Substitutions in an antibody Fv directed at a polyhydroxyalkanoic acid system family protein

The target is a polyhydroxyalkanoic acid system family protein from Burkholderiales.

Target sequence (residues cited without a prefix): MPVLHIRRSHALGLDRARELAARWTAEAEARFGMRCSPQPGEGADIVRFQRSGVQGELRVAADCFSLEARLGLVLGAFAPRIQAEIEANLDQLLAGEAGLPPATP

Starting Fv (heavy chain H:, light chain L:, each numbered sequentially): VH: EVQLQQSGAELVRPGALVKLSCKASGFTVRVYYIHWVKQRPEQGLEWIGRILAYTGLIIYDPKFQGKASITADTSSNTAYLQLSSLTSEDTAVYYCARSSYGPGRGSFSYWGQGTSVTVSS VL: DIQMTQSPASLSVSVGETVTITCRASENIDNELAWYQQKQGKSPQLLVYAASNLADGVPSRFSGSGSGTQYSLKINSLQSEDFGNYYCQHSGDNSPWTFGGGTKLEIK

Here is the predicted structure of the unmutated complex.
């Protein structure tokens, strides 16, 4: 089974990272039928997410986001495309929060 | 359009409890921090605390621990501030506010109109 | 906790003058500072975010500057609508724990 692992560094701090993660995961609930379960912690939060064919977690920290997802057979066939789309979306969200354009070549 | 509409003025007695509301439109309270700010007559602004309903996290200024209770109801898109054991020190205008996002970096771009609370015997 | 020390507490000035209000943080806040204007009987309104960026709709006679622990709000050519109270605020990770004590700007 394919496992996606996506990590992005940032300088938002935990409070702002939490707010951005809340909106990002709520969008995943609305657009992709995800069920997201946030579990706040002292230095980082874990947001567990699942739907048919997807199971994983998002780690929300002061200096990075780390996402790990296990894809079932059907969605696993599209793993590279799914990863690229998640990465692009996260890069776009981070650039908007920092007031910078998306990552440039 | 982002708006925060607060409940009407309150006249209450010492020792009582009051619950103030802040109804949002143009965004969902579920995924934005909602802050509460106190301003006594002819005094400055005091931050009370904030809530992020999505995570259930609430943070208070230590001065307001035990005095203030912040909650949110996502089905009505409303945040609440409850003040207990009221004294004359609690006579103030109370504001709700939403932090900025993007270039705003946590500053408060949107404020409710304020709710006046008067504690008198 | 980050303390915000704002000065002066009040100013009495005339229309057309230029004023500077200062705000000092107890530690480096990396430009995570906002300025607000509050007119009598109204809610505060955001003027400046991230130390130097004007909020939408704010006249260009307002400007924010500073870095580290020292920040300023400058108002050029004061207008009659500029009188009121001004507050700085730390808007970073420890934000919004503290506002500055405020500056009352009065007509002379």
């Amino acid at each position: 089974m394919p496992v996606l692992h996506i990590r992005r560094s940032h300088a938002l701090g935990l409070d702002r990272a939490r707010e951005l993660a809340a909106r990002w995961t709520a969008e995943a609930e609305a657009r992709f039928g995800m069920r997201c379960s946030p579990q706040p912690g002292e230095g980082a939060d874990i947001v567990r997410f699942q739907r048919s064919g997807v199971q994983g977690e998002l780690r929300v920290a002061a200096d990075c986001f780390s996402l790990e997802a296990r894809l079932g057979l059907v969605l696993g066939a599209f793993a590279p495309r799914i990863q690229a789309e998640i990465e692009a979306n996260l890069d776009q969200l981070l650039a908007g929060e920092a007031g910078l354009p998306p990552a440039t070549p | 359009e982002v708006q925060l509409q607060q409940s009407g003025a309150e006249l209450v007695r010492p020792g009582a409890l009051v619950k103030l509301s802040c109804k949002a439109s143009g965004f969902t309270v579920r995924v934005y921090y909602i802050h509460w700010v106190k301003q006594r007559p002819e005094q400055g602004l005091e931050w009370i605390g904030r809530i992020l309903a999505y995570t259930g996290l609430i943070i208070y200024d230590p001065k307001f621990q035990g005095k203030a209770s912040i909650t949110a109801d996502t089905s009505s898109n409303t945040a609440y501030l409850q003040l207990s054991s009221l004294t004359s020190e609690d006579t103030a205008v109370y504001y709700c506010a939403r932090s900025s996002y993007g270039p705003g970096r946590g500053s408060f771009s949107y404020w409710g109109q304020g709710t006046s609370v008067t504690v008198s015997s | 906790d980050i303390q915000m020390t704002q000065s002066p507490a009040s100013l009495s000035v005339s229309v057309g003058e230029t004023v500077t209000i200062t705000c000092r943080a107890s530690e480096n806040i990396d430009n995570e500072l906002a300025w607000y204007q509050q007119k009598q009987g109204k809610s505060p309104q955001l003027l400046v975010y991230a130390a130097s960026n004007l909020a939408d709709g704010v006249p260009s006679r307002f400007s924010g500057s500073g870095s580290g622990t020292q920040y300023s709000l400058k108002i050029n050519s004061l207008q009659s609508e500029d009188f009121g109270n001004y507050y700085c605020q730390h808007s970073g990770d420890n934000s919004p724990w503290t506002f500055g004590g405020g500056t009352k700007l009065e007509i002379k």

All structures and binding effects described here are computed predictions, not measurements.

1. The first candidate changes H:Tyr54 to Arg, H:Thr55 to Ala and H:Gly102 to Leu. In CDR-H2, H:Tyr54 rests against Ala22 and Pro38 and hydrogen-bonds to Thr25, while H:Thr55 only grazes the target. In CDR-H3, the H:Gly102 backbone hydrogen-bonds to Arg16 and Glu97. This variant is predicted to be a far weaker binder than the starting Fv, which remains the working design. No reliable pose emerges, so the cause is unresolved.

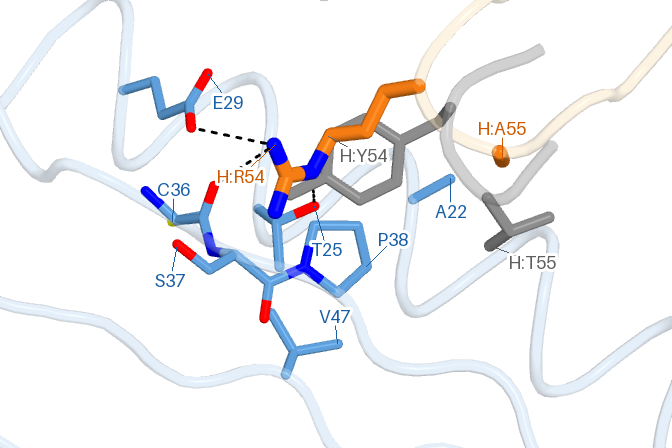
H:Tyr54 to Arg and H:Thr55 to Ala near Ala22, Thr25 and Pro38, with old side chains gray, new ones orange and target residues blue. Here and below, any dashes link polar atoms that lie close in one sampled model; the description keeps to bonds found in a majority of the models.

2. H:Tyr32 to Arg and H:Tyr33 to Asp, in CDR-H1, accompany H:Tyr54 to Asp. H:Tyr32 contacts Arg23, and H:Tyr33 lies against Asp15 and Glu19. Applied to the working design, the set strongly disfavors modelled binding. The Fv cannot be placed with confidence, plausibly because both CDR-H1 rings give way to charges that their target neighbors repel.

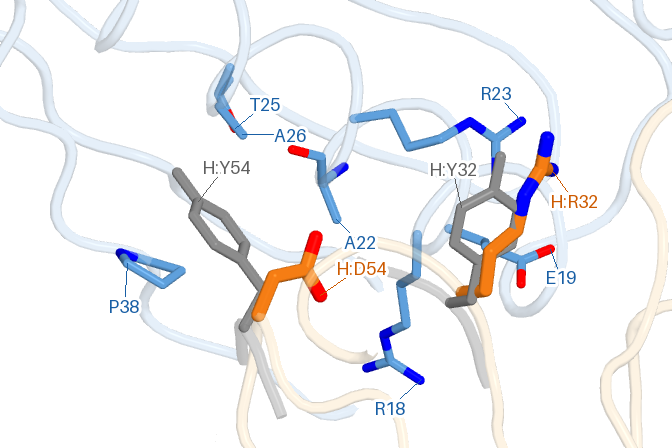
H:Tyr54 to Asp and H:Tyr32 to Arg, overlaid on the earlier pose beside Ala22, Arg23 and Thr25.

3. H:Arg30 to Asn replaces the CDR-H1 salt-bridge partner of Glu29, and H:Ser99 to Thr alters a CDR-H3 residue that hydrogen-bonds to Glu19. Upon these substitutions, the complex is expected to form less readily. H:Asn30 makes no lasting contact and H:Thr99 only brushes Arg16 and Glu19, so either lost polar interaction could be responsible.

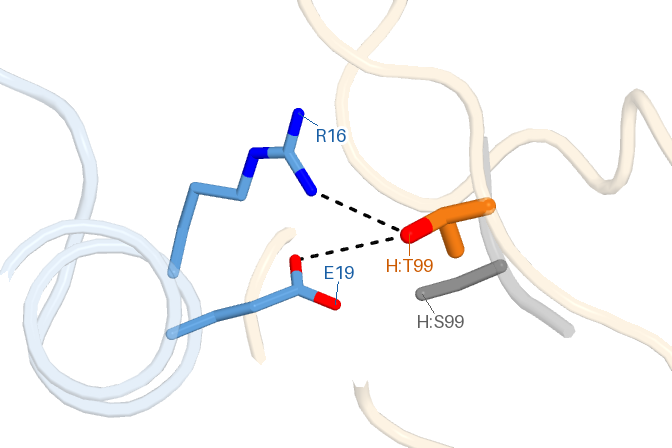
H:Ser99 to Thr beside Arg16 and Glu19.

4. H:Arg50 to Asp reverses the CDR-H2 charge that pairs with Asp15, and H:Gly102 to Ser adds a side chain where the backbone meets Arg16 and Glu97. Relative to the working design, computed affinity decreases sharply. There is no dependable pose, but repulsion between H:Asp50 and Asp15 is a likely contributor.

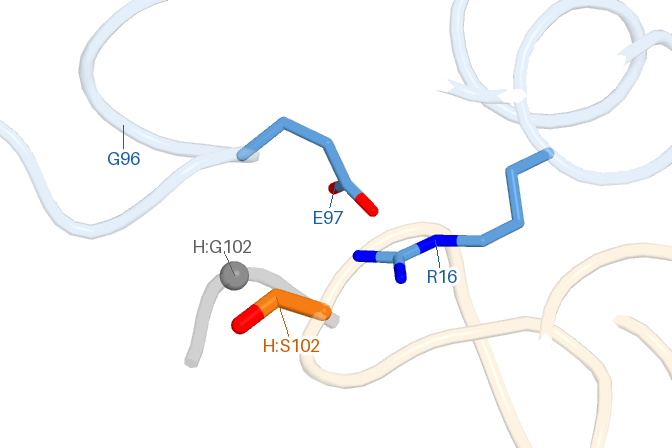
H:Gly102 to Ser, overlaid on the earlier pose near Arg16, Gly96 and Glu97.

5. H:Ser99 to Arg and H:Tyr101 to Ile both fall in CDR-H3, where the serine bonds to Glu19 and the tyrosine contacts Leu20, Arg23 and Glu97. Checked in silico, the pair looks like an upgrade, and the candidate becomes the working design. H:Arg99 forms salt bridges with Glu19 and Glu97, while H:Ile101 stays against Arg23. Linking the two acids probably outweighs the repulsion from nearby Arg16 and Arg23, although neither substitution is tested alone.

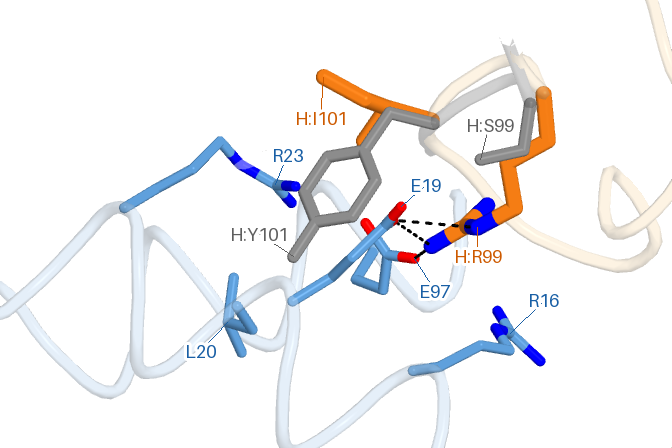
H:Tyr101 to Ile and H:Ser99 to Arg among Arg16, Glu19, Arg23 and Glu97.

6. H:Leu52 to Trp enlarges a CDR-H2 residue that sits against Arg18. Compared with the working design, it is predicted to reduce affinity greatly. The indole reaches Ala22 as well as Arg18, but H:Leu57 leaves Arg18 and H:Arg99 loses its salt bridge with Glu19. The extra bulk appears to disturb more valuable interactions.

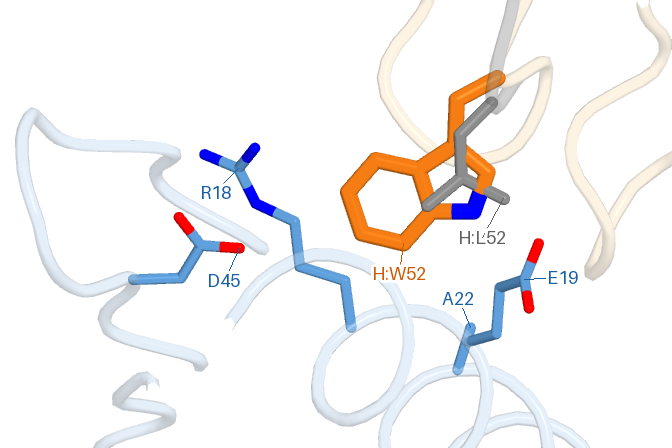
H:Leu52 to Trp beside Arg18, Glu19 and Ala22.

7. H:Tyr33 to Phe removes the hydroxyl from a ring that contacts Asp15 and Glu19. The variant is a stronger predicted binder and is carried forward. H:Phe33 keeps those contacts and the backbone hydrogen bond to Glu19 while adding Arg18, and H:Ile101 now reaches Glu97. The tyrosine's hydrogen bond to the Asp15 backbone is already absent after candidate 5, so the substitution may remove an unsatisfied polar group.

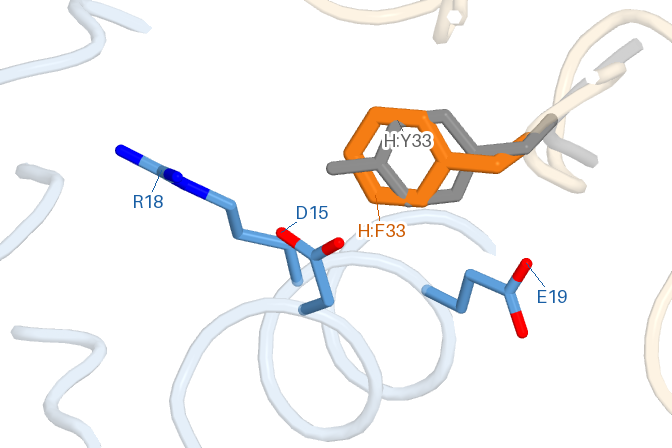
H:Tyr33 to Phe beside Asp15, Arg18 and Glu19.

8. This candidate combines H:Tyr32 to Trp, H:Phe33 to Met and H:Arg99 to Lys. The outgoing rings cover helical residues from Asp15 to Arg23, and the arginine links Glu19 and Glu97. Applied to the working design, the combination disfavors predicted binding. H:Trp32 retains Arg23, but H:Met33 loses Arg18 and H:Lys99 forms neither salt bridge. Positive charge alone may not replace the broad guanidinium group, though the lost ring could also matter.

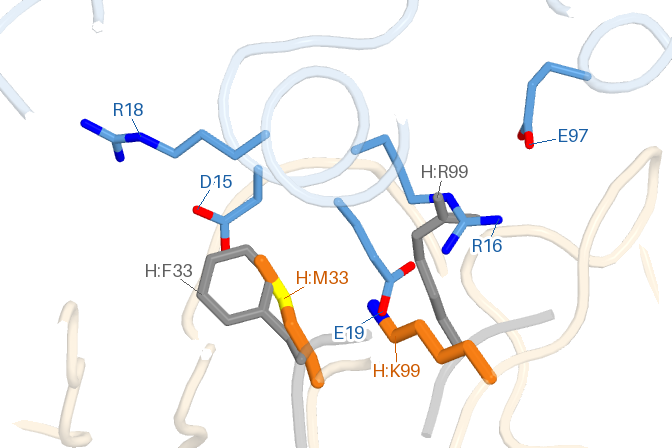
H:Phe33 to Met and H:Arg99 to Lys near Asp15, Arg18, Glu19 and Glu97.

9. H:Tyr32 to Pro and H:Tyr54 to Gly come with H:Gly104 to Glu. The first ring touches Arg23, the second touches Ala22, Thr25, Ala26 and Pro38, and the CDR-H3 glycine has no stable partner. Upon substitution, the modelled complex forms far less readily. The pose shifts, the new residues make little or no contact, and H:Arg99 loses Glu97. Removing the rings probably leaves the Fv poorly supported on the helix.

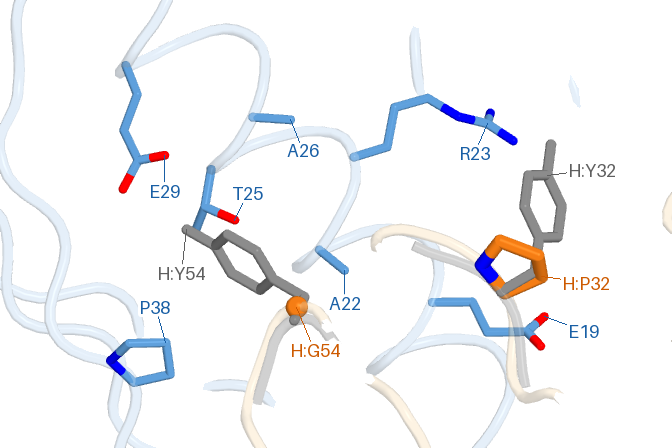
H:Tyr54 to Gly and H:Tyr32 to Pro near Ala22, Arg23, Thr25 and Pro38.

10. H:Phe33 to Trp and H:Tyr54 to Met change the rings facing Glu19 and Ala22, respectively, and L:Asp93 to Gly trims a CDR-L3 residue touching Gly13. Computed affinity increases, making this candidate the working design. H:Trp33 keeps the phenylalanine's contacts and hydrogen-bonds to the Asp15 backbone, H:Met54 lies along Ala22, Thr25 and Ala26, and L:Gly93 scarcely reaches Asp15. The added bond, flexible nonpolar packing and removal of an acid near Asp15 could each contribute.

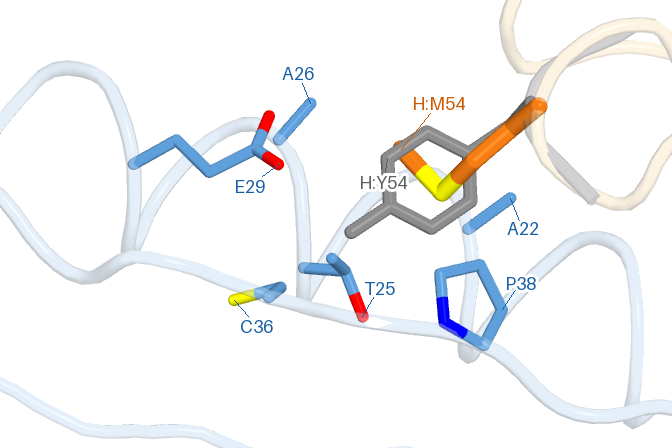
H:Tyr54 to Met beside Ala22, Thr25 and Ala26.

11. H:Val31 to Thr, H:Leu52 to Arg and H:Arg105 to Lys span the heavy-chain CDRs. The valine contacts Ala22 and Arg23, the leucine contacts Arg18, and the arginine lies near Arg16. In silico, the set looks like a major downgrade. No trustworthy pose is available, but a new positive charge against Arg18 is a plausible cause.

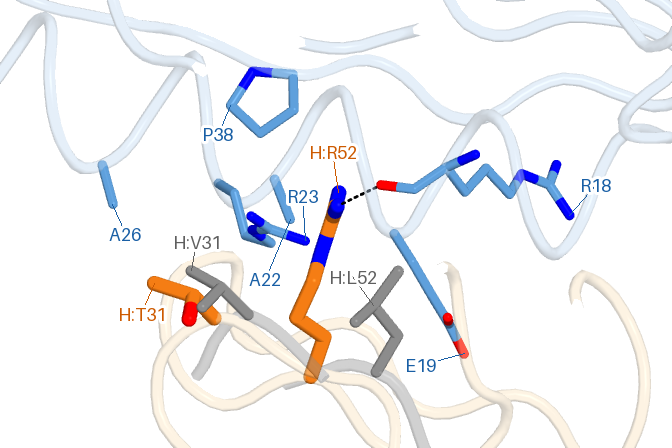
H:Leu52 to Arg and H:Val31 to Thr near Arg18, Ala22 and Arg23.

12. H:Arg50 to Ile exchanges the partner of Asp15 for a nonpolar residue. Compared with the working design, it is predicted to reduce affinity severely, and no binding geometry is established. Because nothing else is substituted, the result suggests that this salt bridge anchors the interface.

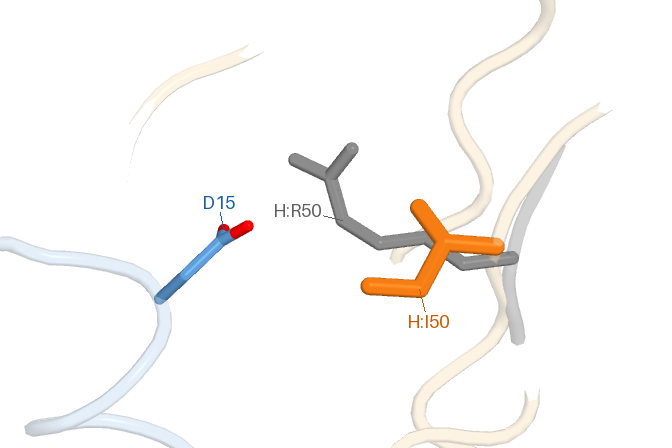
H:Arg50 to Ile, overlaid on the earlier pose beside Asp15.

13. H:Arg30 to Asp and H:Arg50 to Glu reverse the charges paired with Glu29 and Asp15, while H:Arg105 to Lys conserves the charge near Arg16. The variant is a much weaker predicted binder than the working design. Both salt bridges vanish, H:Glu50 sits close to Asp15, and H:Lys105 only skims Arg16. Lost attraction and new repulsion probably account for the decline.

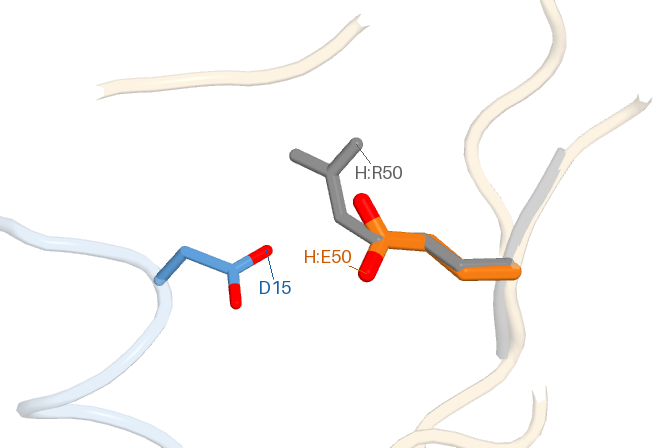
H:Arg50 to Glu beside Asp15.

14. H:Trp33 to Tyr, H:Arg99 to Ser and H:Ile101 to Tyr restore starting residues at positions that together engage Asp15, Arg16, Arg18, Glu19, Arg23 and Glu97. Applied to the working design, they strongly disfavor computed binding and yield no reliable pose. Only H:Met54 and L:Gly93 still differ from the start, so these two appear insufficient by themselves.

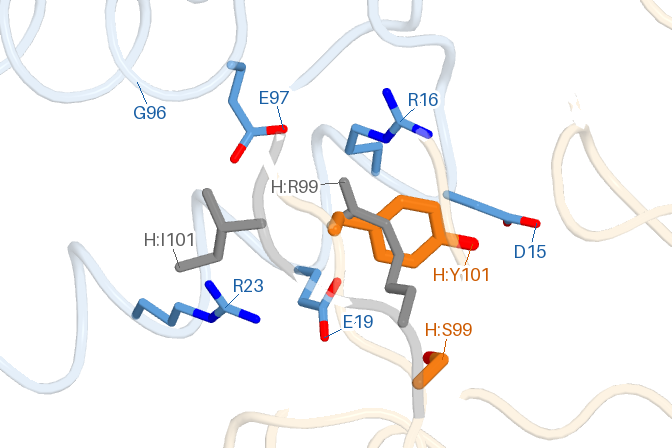
H:Ile101 to Tyr and H:Arg99 to Ser near Glu19, Arg23 and Glu97.

15. H:Val31 to Trp and H:Tyr32 to Asp alter the CDR-H1 patch over Glu19, Ala22 and Arg23, and H:Arg50 to Tyr replaces the partner of Asp15. Upon these substitutions, the complex is expected to form much less readily. Its geometry is uncertain, but crowding by H:Trp31 or an acid near Glu19 may compound the loss of H:Arg50.

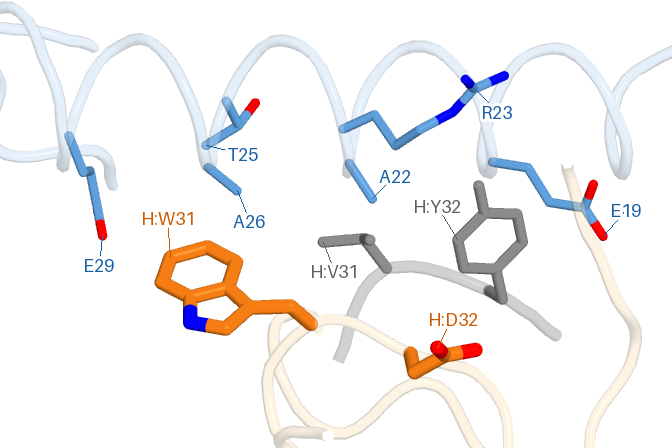
H:Val31 to Trp and H:Tyr32 to Asp near Glu19, Ala22 and Arg23.

16. H:Leu57 to Asn places an amide where CDR-H2 touches Arg18 and the strand residue Pro40. With the working design as reference, predicted affinity decreases. H:Asn57 hydrogen-bonds to Arg18 and Asp45 but gives up Pro40, and H:Ile101 loses Glu97. The new bonds may not repay the cost of desolvation and lost nonpolar contact.

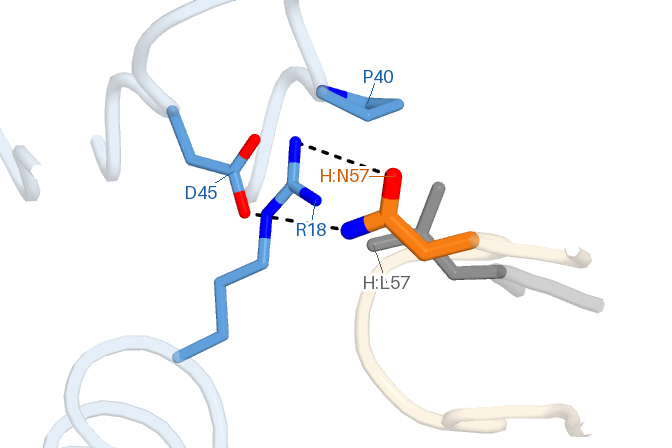
H:Leu57 to Asn among Arg18, Pro40 and Asp45.

The best design overall is candidate 10, which builds on candidates 5 and 7 and is predicted to bind far better than the starting Fv, with a confidently modelled interface. It differs from the start at H:Trp33, H:Met54, H:Arg99, H:Ile101 and L:Gly93.

Final sequence: VH: EVQLQQSGAELVRPGALVKLSCKASGFTVRVYWIHWVKQRPEQGLEWIGRILAMTGLIIYDPKFQGKASITADTSSNTAYLQLSSLTSEDTAVYYCARRSIGPGRGSFSYWGQGTSVTVSS VL: DIQMTQSPASLSVSVGETVTITCRASENIDNELAWYQQKQGKSPQLLVYAASNLADGVPSRFSGSGSGTQYSLKINSLQSEDFGNYYCQHSGGNSPWTFGGGTKLEIK

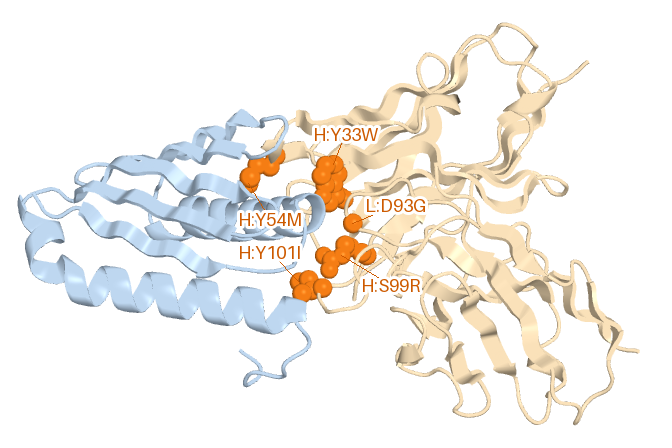
The final complex, with the target pale blue, the binder pale orange and side chains that differ from the start as orange spheres.

The predictions favor a binder that meets this target's acids with arginines: H:Arg50 at Asp15, H:Arg99 between Glu19 and Glu97, and H:Arg30 at Glu29. Support is most direct for H:Arg50, since the others change only in combinations. Along the helix, the predictions favor an aromatic residue at H:33, with Trp in the best design, and moderately sized nonpolar leucines at H:52 and H:57 against Arg18. H:Val31, H:Tyr32, H:Ile101 and Met or Tyr at H:54 complete the packing, while the H:Gly102 backbone bonds to Arg16 and Glu97. The models argue against acidic or neutral replacements for H:Arg50, a bulky ring at H:52, a polar amide at H:57, and combinations that strip out the interface rings or exchange them for charged side chains.